# Mutating a minibinder against a Bacteroides TnpB accessory protein

The target was TnpB, an accessory protein of an IS66 family insertion sequence element from Bacteroides. The sequence used may represent a single domain of it.

Target sequence: MLGLTGTLNYYLFNGSIDMRKGVYGLSDVVRHEMKQNPNNPNNVYIFMSKNRRIIKILHYERGFYVLYEKRPLMGKFKKPIYDDKTKSYQINWNDMVYLTESLVISQISIPKAG

The binding site centred on a β-strand of the target, with further contacts at the N-terminus and the start of a helix. The binder was a 67-residue miniprotein.

Starting binder sequence: ETVLERIRRIAEFLRENGFTLEFFYNPEDDDGYPNGIIPQYPDGYIYRIYFSPVDEESFKRLVEELE

This is the structural model for those sequences.
Amino acid sequence: MLGLTGTLNYYLFNGSIDMRKGVYGLSDVVRHEMKQNPNNPNNVYIFMSKNRRIIKILHYERGFYVLYEKRPLMGKFKKPIYDDKTKSYQINWNDMVYLTESLVISQISIPKAG
Amino acid sequence: ETVLERIRRIAEFLRENGFTLEFFYNPEDDDGYPNGIIPQYPDGYIYRIYFSPVDEESFKRLVEELE
Repeated sequence: MLGLTGTLNYYLFNGSIDMRKGVYGLSDVVRHEMKQNPNNPNNVYIFMSKNRRIIKILHYERGFYVLYEKRPLMGKFKKPIYDDKTKSYQINWNDMVYLTESLVISQISIPKAG
Repeated sequence: ETVLERIRRIAEFLRENGFTLEFFYNPEDDDGYPNGIIPQYPDGYIYRIYFSPVDEESFKRLVEELE
């Protein structure tokens, strides 16, 4: 299994990332921009490039990180839905899990929060 | 579960789901994450997965076992 399950908390970073950032660069974003501890195994952090051509997914579990990258050959990911009241982007686990767990069988869209 | 065991399980999962796999080890990776998998599947996406560092010899040995 890829370790991404329905019981985890999924956070979409409110901003764009430099596509060159890897594990350390992204964990620094979690720590310093999102004000969260990236070493929390219950949390999965999702980052989208400004041009929406790449998604990166960072997950820490039991002493180590896994970083997933996915990008379409053609087109872009759908723009995330922003909630002005909470100043945050919302993600629905069911949509995100199927996209990441099913890297094989579906195109990526950024899911809406329910 | 060790990093090597997780790499093996994810590699086997991907192959069971129709991916072919390329493995990489780049000791000069700027982020200090030299090892990983490039799953390949004709679905219109490019994939890459990085795992926590393991030593190059152990990683190469795992790749040979998976071939």

In the starting model, the binder's third strand paired through backbone hydrogen bonds with the target strand running from F64 to P72. The binder's first helix lay against target M1, L2, E61 and F64, while a loop carrying binder D31 and Y33 reached target G22, V23 and Y24.

Each variant was made from, and compared with, the best design at that point, called the parent. All structures and effects described here are computational predictions, and none was tested in the laboratory.

## I10S+D31V+R48Y

With I10S+D31V+R48Y, predicted affinity was far lower, and the binder could not be placed with confidence. In the parent, binder I10 touched target L2, binder D31 hydrogen-bonded to the backbone of target V23 and Y24, and binder R48 paired with target E69. Three regions of the interface changed at once, so the loss could not be traced to any one.

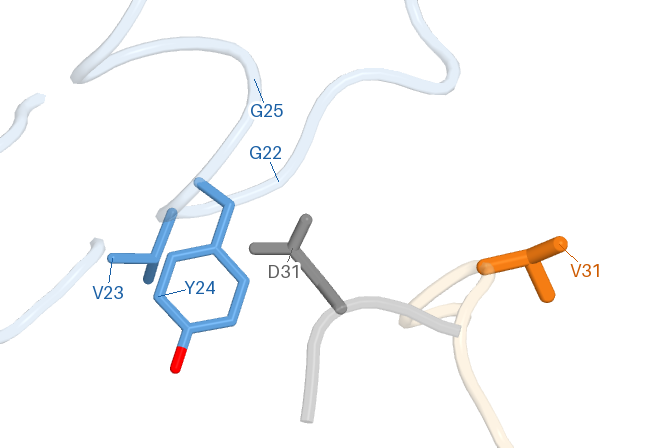
D31V, with the variant laid onto the parent's pose, showing the old side chain in gray, the new one in orange and target G22, V23, Y24 and G25 in blue. Dashes in these pictures mark polar contacts in a single prediction; the text follows the consensus of the predictions, so the two can differ.

## F13E+Y45F+S52T

F13E+Y45F+S52T was predicted to improve binding, and this variant became the parent. At binder position 13, glutamate kept the contact with target M1 and traded packing against target L2 for a hydrogen bond to its backbone. Binder F45, lacking only the tyrosine hydroxyl, still rested against target K70, P72 and F77 and also reached S102. Binder T52 reproduced serine's contacts with target F64 and Y65. Elsewhere, binder Y50 lost touch with target E69. The new hydrogen bond or the more hydrophobic ring may have helped, but their contributions were not separated.

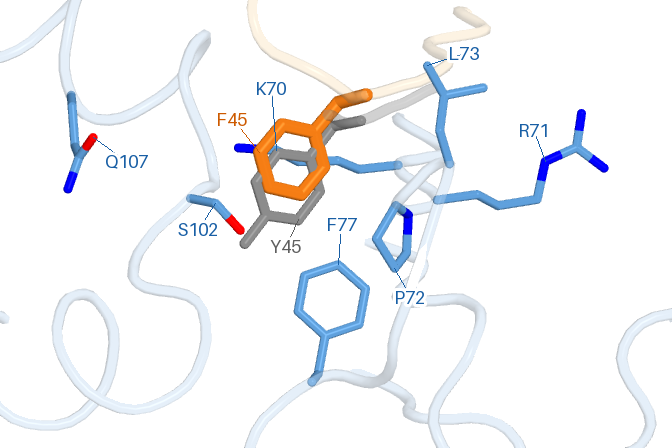
Binder mutation Y45F beside target K70, P72, F77 and S102.

## I49Y

I49Y alone sharply decreased predicted affinity. Binder I49 had sat in the middle of the paired strand, against target Y68. The variant gave no reliable complex, but a plausible reading is that tyrosine was too bulky for a space suited to a compact, β-branched side chain.

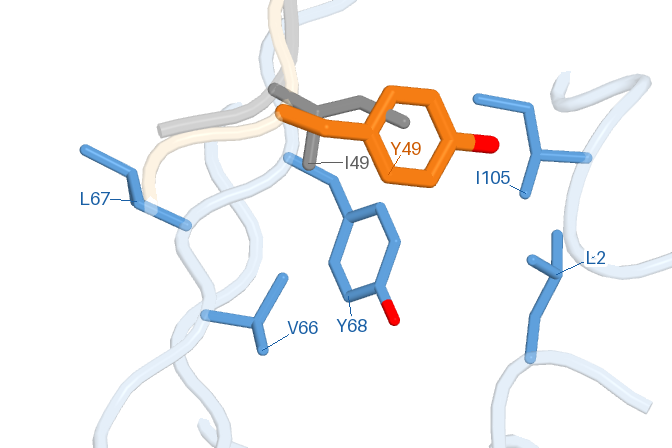
I49Y, overlaid on the parent's pose, near target L2, V66 and Y68.

## R6S+F19I+D43F

R6S+F19I+D43F came out far behind in the prediction, with no dependable binding geometry. R6, in the binder's first helix, had formed a salt bridge with target E61 and leaned on target F64, and a short, neutral serine could hardly replace either contact. Binder loop residues F19 and D43 had no persistent target contacts in this parent, though their mutations could also have contributed.

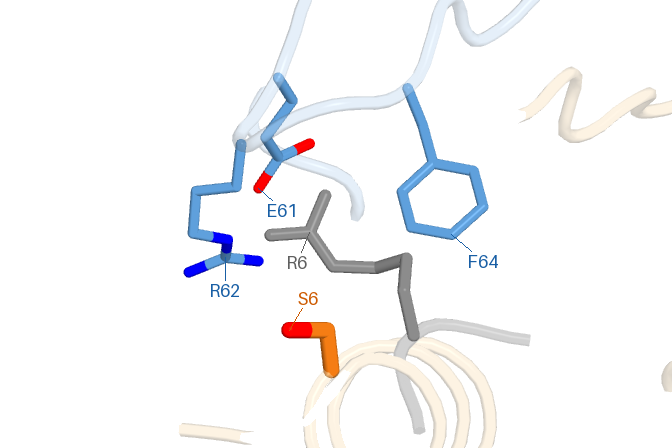
Binder mutation R6S with target E61, R62 and F64.

## N17Y+I46A+Y50L

N17Y+I46A+Y50L was predicted to weaken binding greatly, and the binder's position became uncertain. Binder N17 had touched target M1 from the helix. On the strand, binder I46 had packed against target R71 and L73, and binder Y50 against target L67. Alanine and leucine can still make backbone hydrogen bonds, but may have supplied too little packing around them.

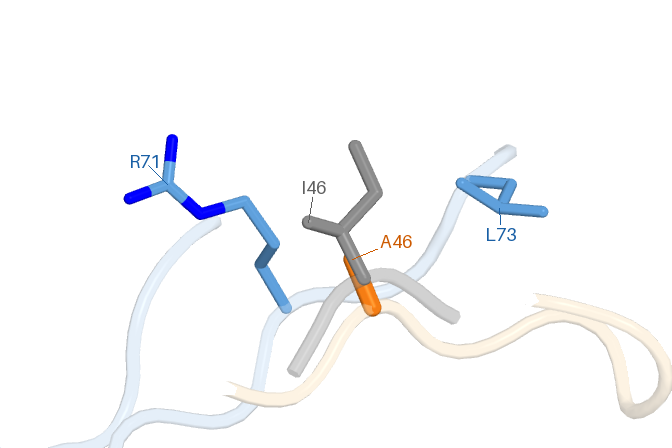
Binder mutation I46A next to target R71 and L73.

## Y47L

Predicted affinity was much lower with Y47L, which yielded no trustworthy pose. The ring of binder Y47, on the paired strand, had lain against target K70. Aromatic rings offer a broad surface to the long hydrocarbon portion of lysine, and the shorter, branched leucine probably could not reproduce that fit.

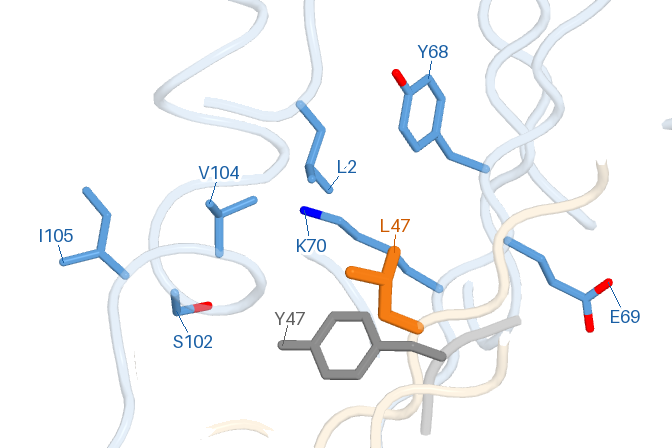
Binder mutation Y47L near target Y68, E69 and K70.

## D43E

D43E was predicted to impair binding severely. Neither aspartate nor glutamate at this binder loop position made a lasting target contact. Elsewhere, binder D31 lost its hydrogen bond to target Y24, and binder I46 stopped packing against target R71. These differences did not readily explain so large an effect from one added methylene group. An influence on the loop leading into the strand was one possibility.

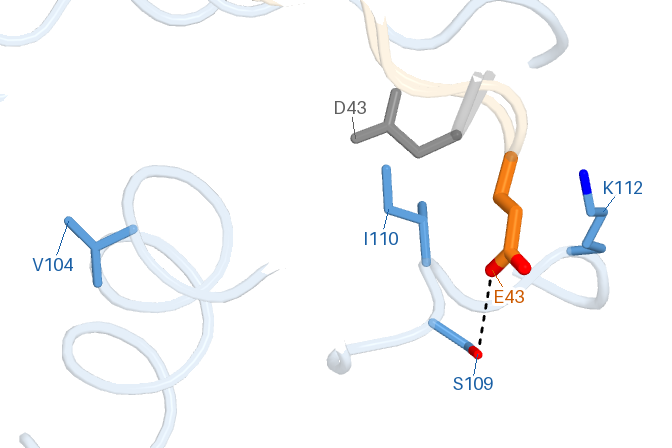
Binder mutation D43E with target V104, S109, I110 and K112.

## E1W+F19M+G44R

E1W+F19M+G44R fell far behind the parent in the prediction and left the complex poorly defined. Binder E1 had formed a salt bridge with target R62, whereas binder F19 had no regular partner. Binder G44, just before the strand, had made a backbone hydrogen bond with target L73. Losing the salt bridge or glycine's backbone freedom could each have mattered.

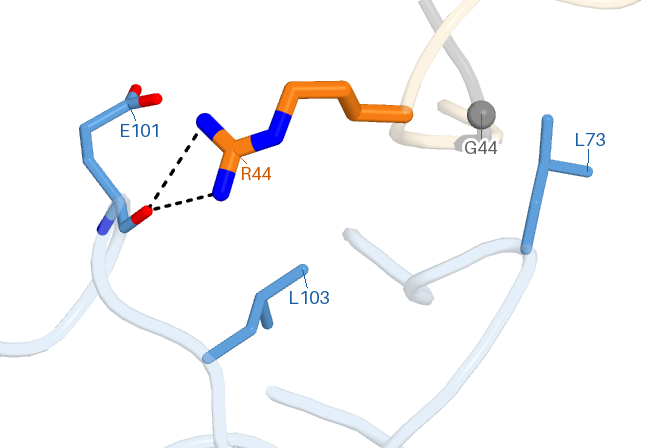
Binder mutation G44R near target L73, E101 and L103.

## Y50L

On its own, Y50L decreased predicted affinity steeply, and no convincing pose emerged. Binder Y50 had both paired with the backbone of target L67 and packed against that residue. Hydrophobic character alone was apparently insufficient here. This mutation could have accounted for the loss with N17Y+I46A+Y50L, leaving the effects of the other two unknown.

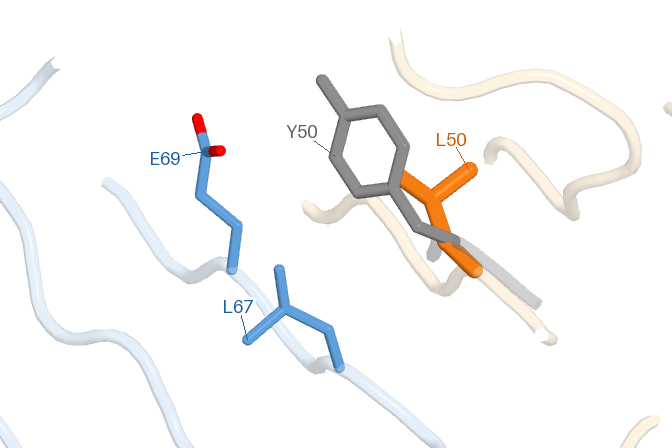
Binder mutation Y50L beside target L67 and E69.

## E13F+R15K+Y33P

Predicted affinity was lower for E13F+R15K+Y33P, and the binder shifted on the target. Phenylalanine at binder position 13 packed against target L2 but gave up the hydrogen bond to its backbone. Binder position 15 stayed out of steady contact, and binder P33 touched target Y65 in place of V23. Binder D31 also lost its hydrogen bonds to target V23 and Y24, and binder F45 its contact with target S102. The result was consistent with a benefit from E13, although proline could equally have distorted the loop.

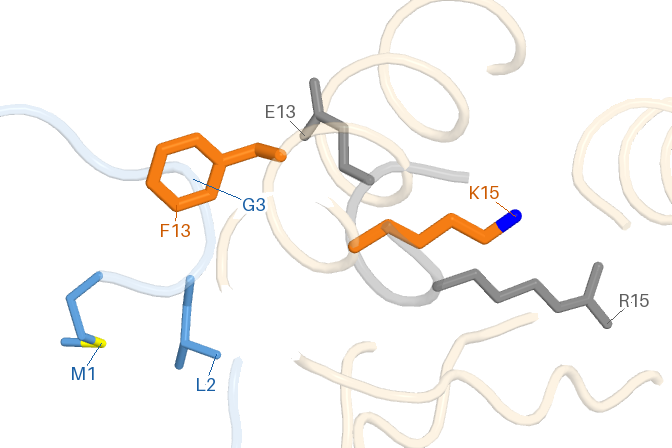
Binder mutations E13F and R15K with target M1, L2 and G3.

## Y33N+Y47E+Y50K

Y33N+Y47E+Y50K was predicted to weaken binding drastically, with no reliable placement of the binder. The three tyrosines had contacted target V23, K70 and L67, respectively. Although the new charges might seem to complement target K70 and E69, any attraction apparently failed to make up for the lost rings.

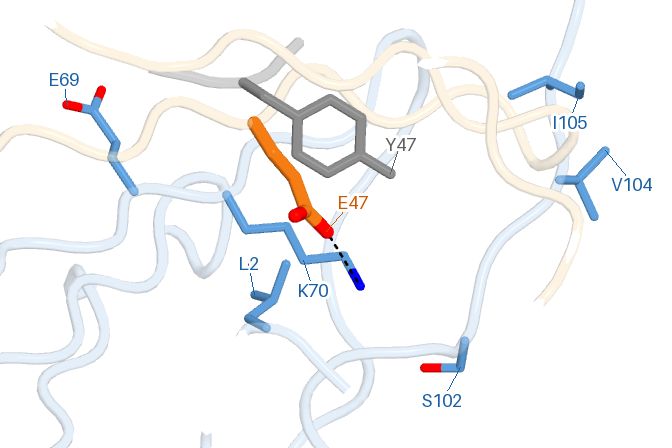
Binder mutation Y47E near target E69, K70 and S102.

## D31F+F45L+Y50F

D31F+F45L+Y50F had far lower predicted affinity and no well-defined bound arrangement. In the parent, binder D31 hydrogen-bonded to the backbone of target V23, Y24 and G25 at the start of a helix, which a phenylalanine side chain cannot do. F45L removed the ring beside target K70, P72 and F77, while Y50F removed only a hydroxyl from the residue facing target L67. This variant could not distinguish their effects.

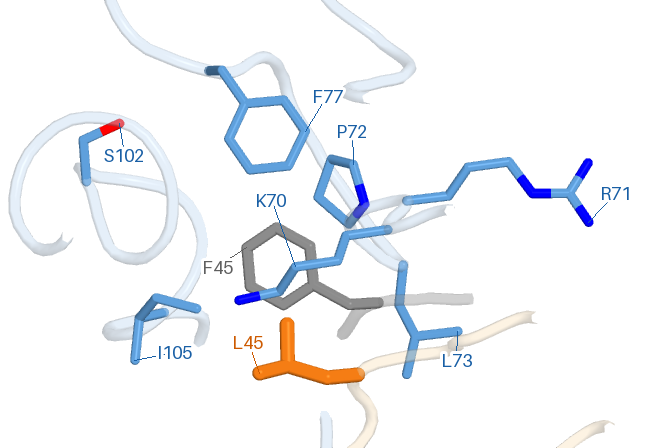
Binder mutation F45L among target K70, P72, F77 and I105.

## E16V+F45L+R48Q

Predicted affinity also decreased greatly with E16V+F45L+R48Q, and the pose was again uncertain. Binder E16 had only grazed target K112. Binder R48 had paired with target E69 while sitting near the like-charged target R71. Glutamine should ease that repulsion, but any benefit was hidden in a variant that also lacked the F45 ring.

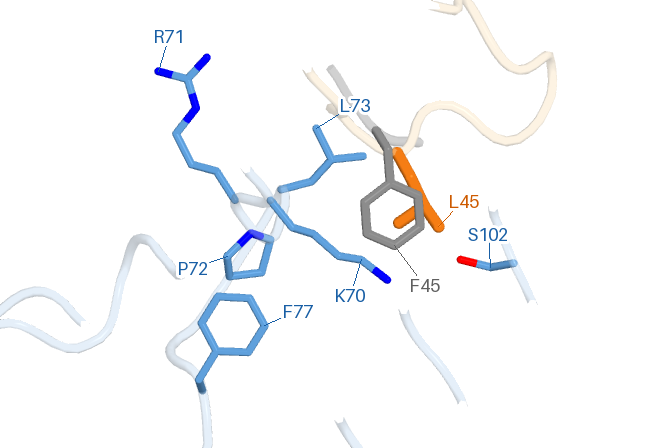
Binder mutation F45L beside target K70, R71, P72 and F77.

## F45L

F45L by itself was predicted to impair binding heavily, leaving no credible complex. Binder F45 had nestled among target K70, P72, F77 and S102. Since tyrosine and phenylalanine both fitted here, the patch appeared to favor a flat aromatic ring, a common partner for proline and phenylalanine. This mutation was sufficient to explain the losses in both triple variants that contained it.

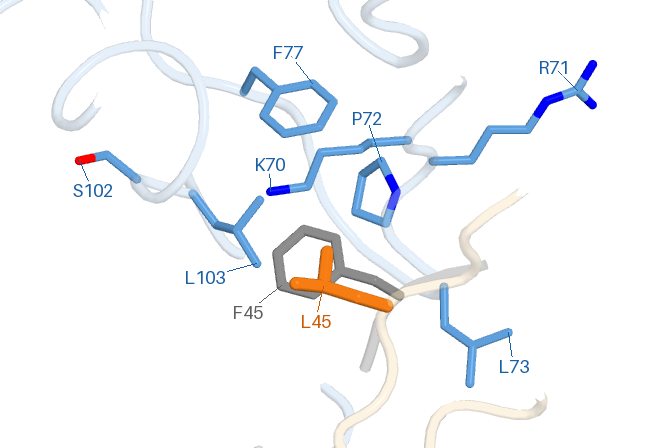
Binder mutation F45L with target K70, P72, F77, S102 and L103.

## V3Q+F19H+Y33W

V3Q+F19H+Y33W came out behind in the prediction, with a shifted pose. Binder Q3 retained the contact with target F64, binder H19 found no steady partner, and binder W33 only brushed target V23. Binder F45 gained a contact with target L103, but binder I10 and E13 lost their hold on the target's N-terminus. That loosening may explain the decline, though its cause was not isolated.

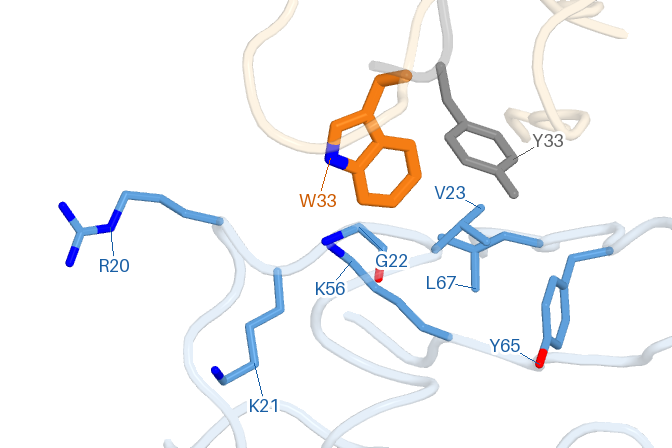
Binder mutation Y33W near target G22, V23, Y65 and L67.

## Y33L

Y33L was predicted to strengthen binding and was carried into the new parent. Leucine packed against target G22, whereas tyrosine had touched target V23. Binder T52 moved its packing from target F64 to Y24, and binder P53 took up contact with target F64. The smaller side chain may have let this end of the interface settle better. The gain came even though binder D31 lost its hydrogen bonds to target V23 and Y24 and binder E1 approached the like-charged target E61.

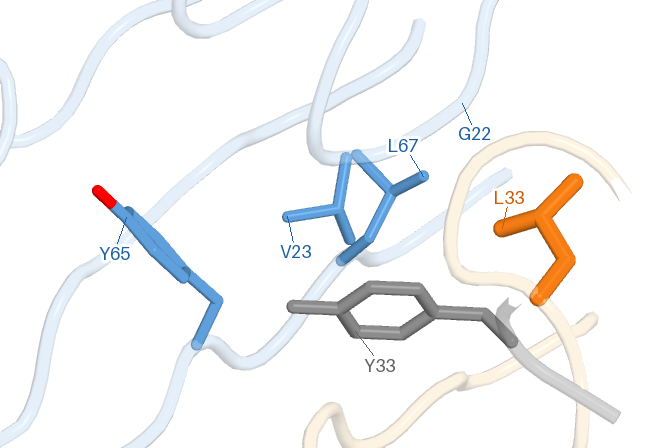
Binder mutation Y33L near target G22, V23, Y65 and L67.

## L14A+Y47L+Y50T

Against the new parent, L14A+Y47L+Y50T had much lower predicted affinity and could not be positioned reliably. The mutations shrank binder side chains that had packed against target L2, K70 and L67, respectively. Y47L had been damaging alone in the previous parent, so it may have been enough here too.

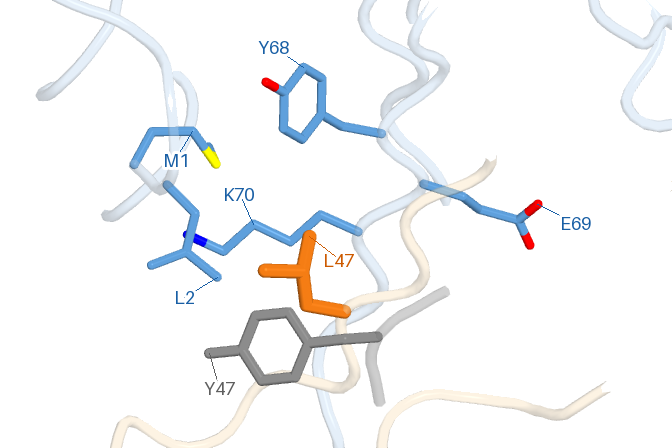
Binder mutation Y47L with target M1, L2, Y68 and K70.

## The final design

The best design overall was the Y33L variant, which carried F13E+Y33L+Y45F+S52T relative to the start. Its predicted affinity was far higher than that of the starting design, and its interface was modelled with confidence.

Final binder sequence: ETVLERIRRIAEELRENGFTLEFFYNPEDDDGLPNGIIPQYPDGFIYRIYFTPVDEESFKRLVEELE

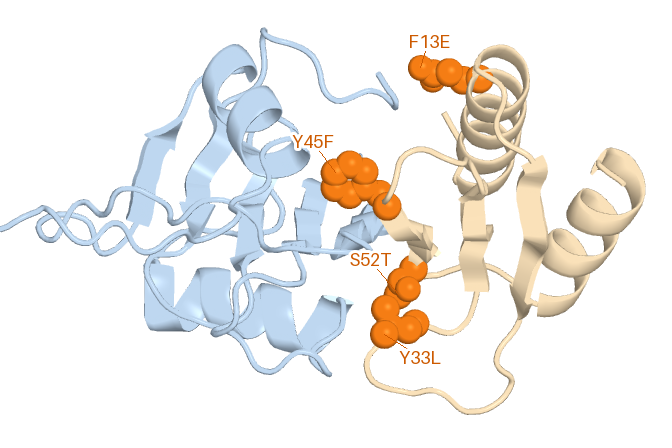
The final complex, with the target in pale blue, the binder in pale orange and the side chains that differ from the start as orange spheres.

## What this target wants from a binder

The predictions favored a binder whose residues 44 to 52 paired with the target backbone from L73 to Y65, supported by closely fitting side chains. The clearest preferences were for aromatic rings at binder position 45 (against target K70, P72 and F77), position 47 (against target K70) and position 50 (against target L67), and for a compact isoleucine at position 49 (against target Y68).

Beside the strand, the predictions favored leucine over tyrosine at binder position 33, which joined binder D31 against target G22. In the best design's helix, binder R6 formed a salt bridge with target E61, binder V3 and R6 covered target F64, and binder E13 and L14 held target L2. These helix residues are reasonable to keep, although none was mutated alone.

The changes to avoid, according to the predictions, were leucine in place of any of those three strand aromatics, tyrosine at binder position 49 and glutamate at binder position 43. The last showed that even a conservative mutation at a residue with no steady target contact could carry a large predicted cost.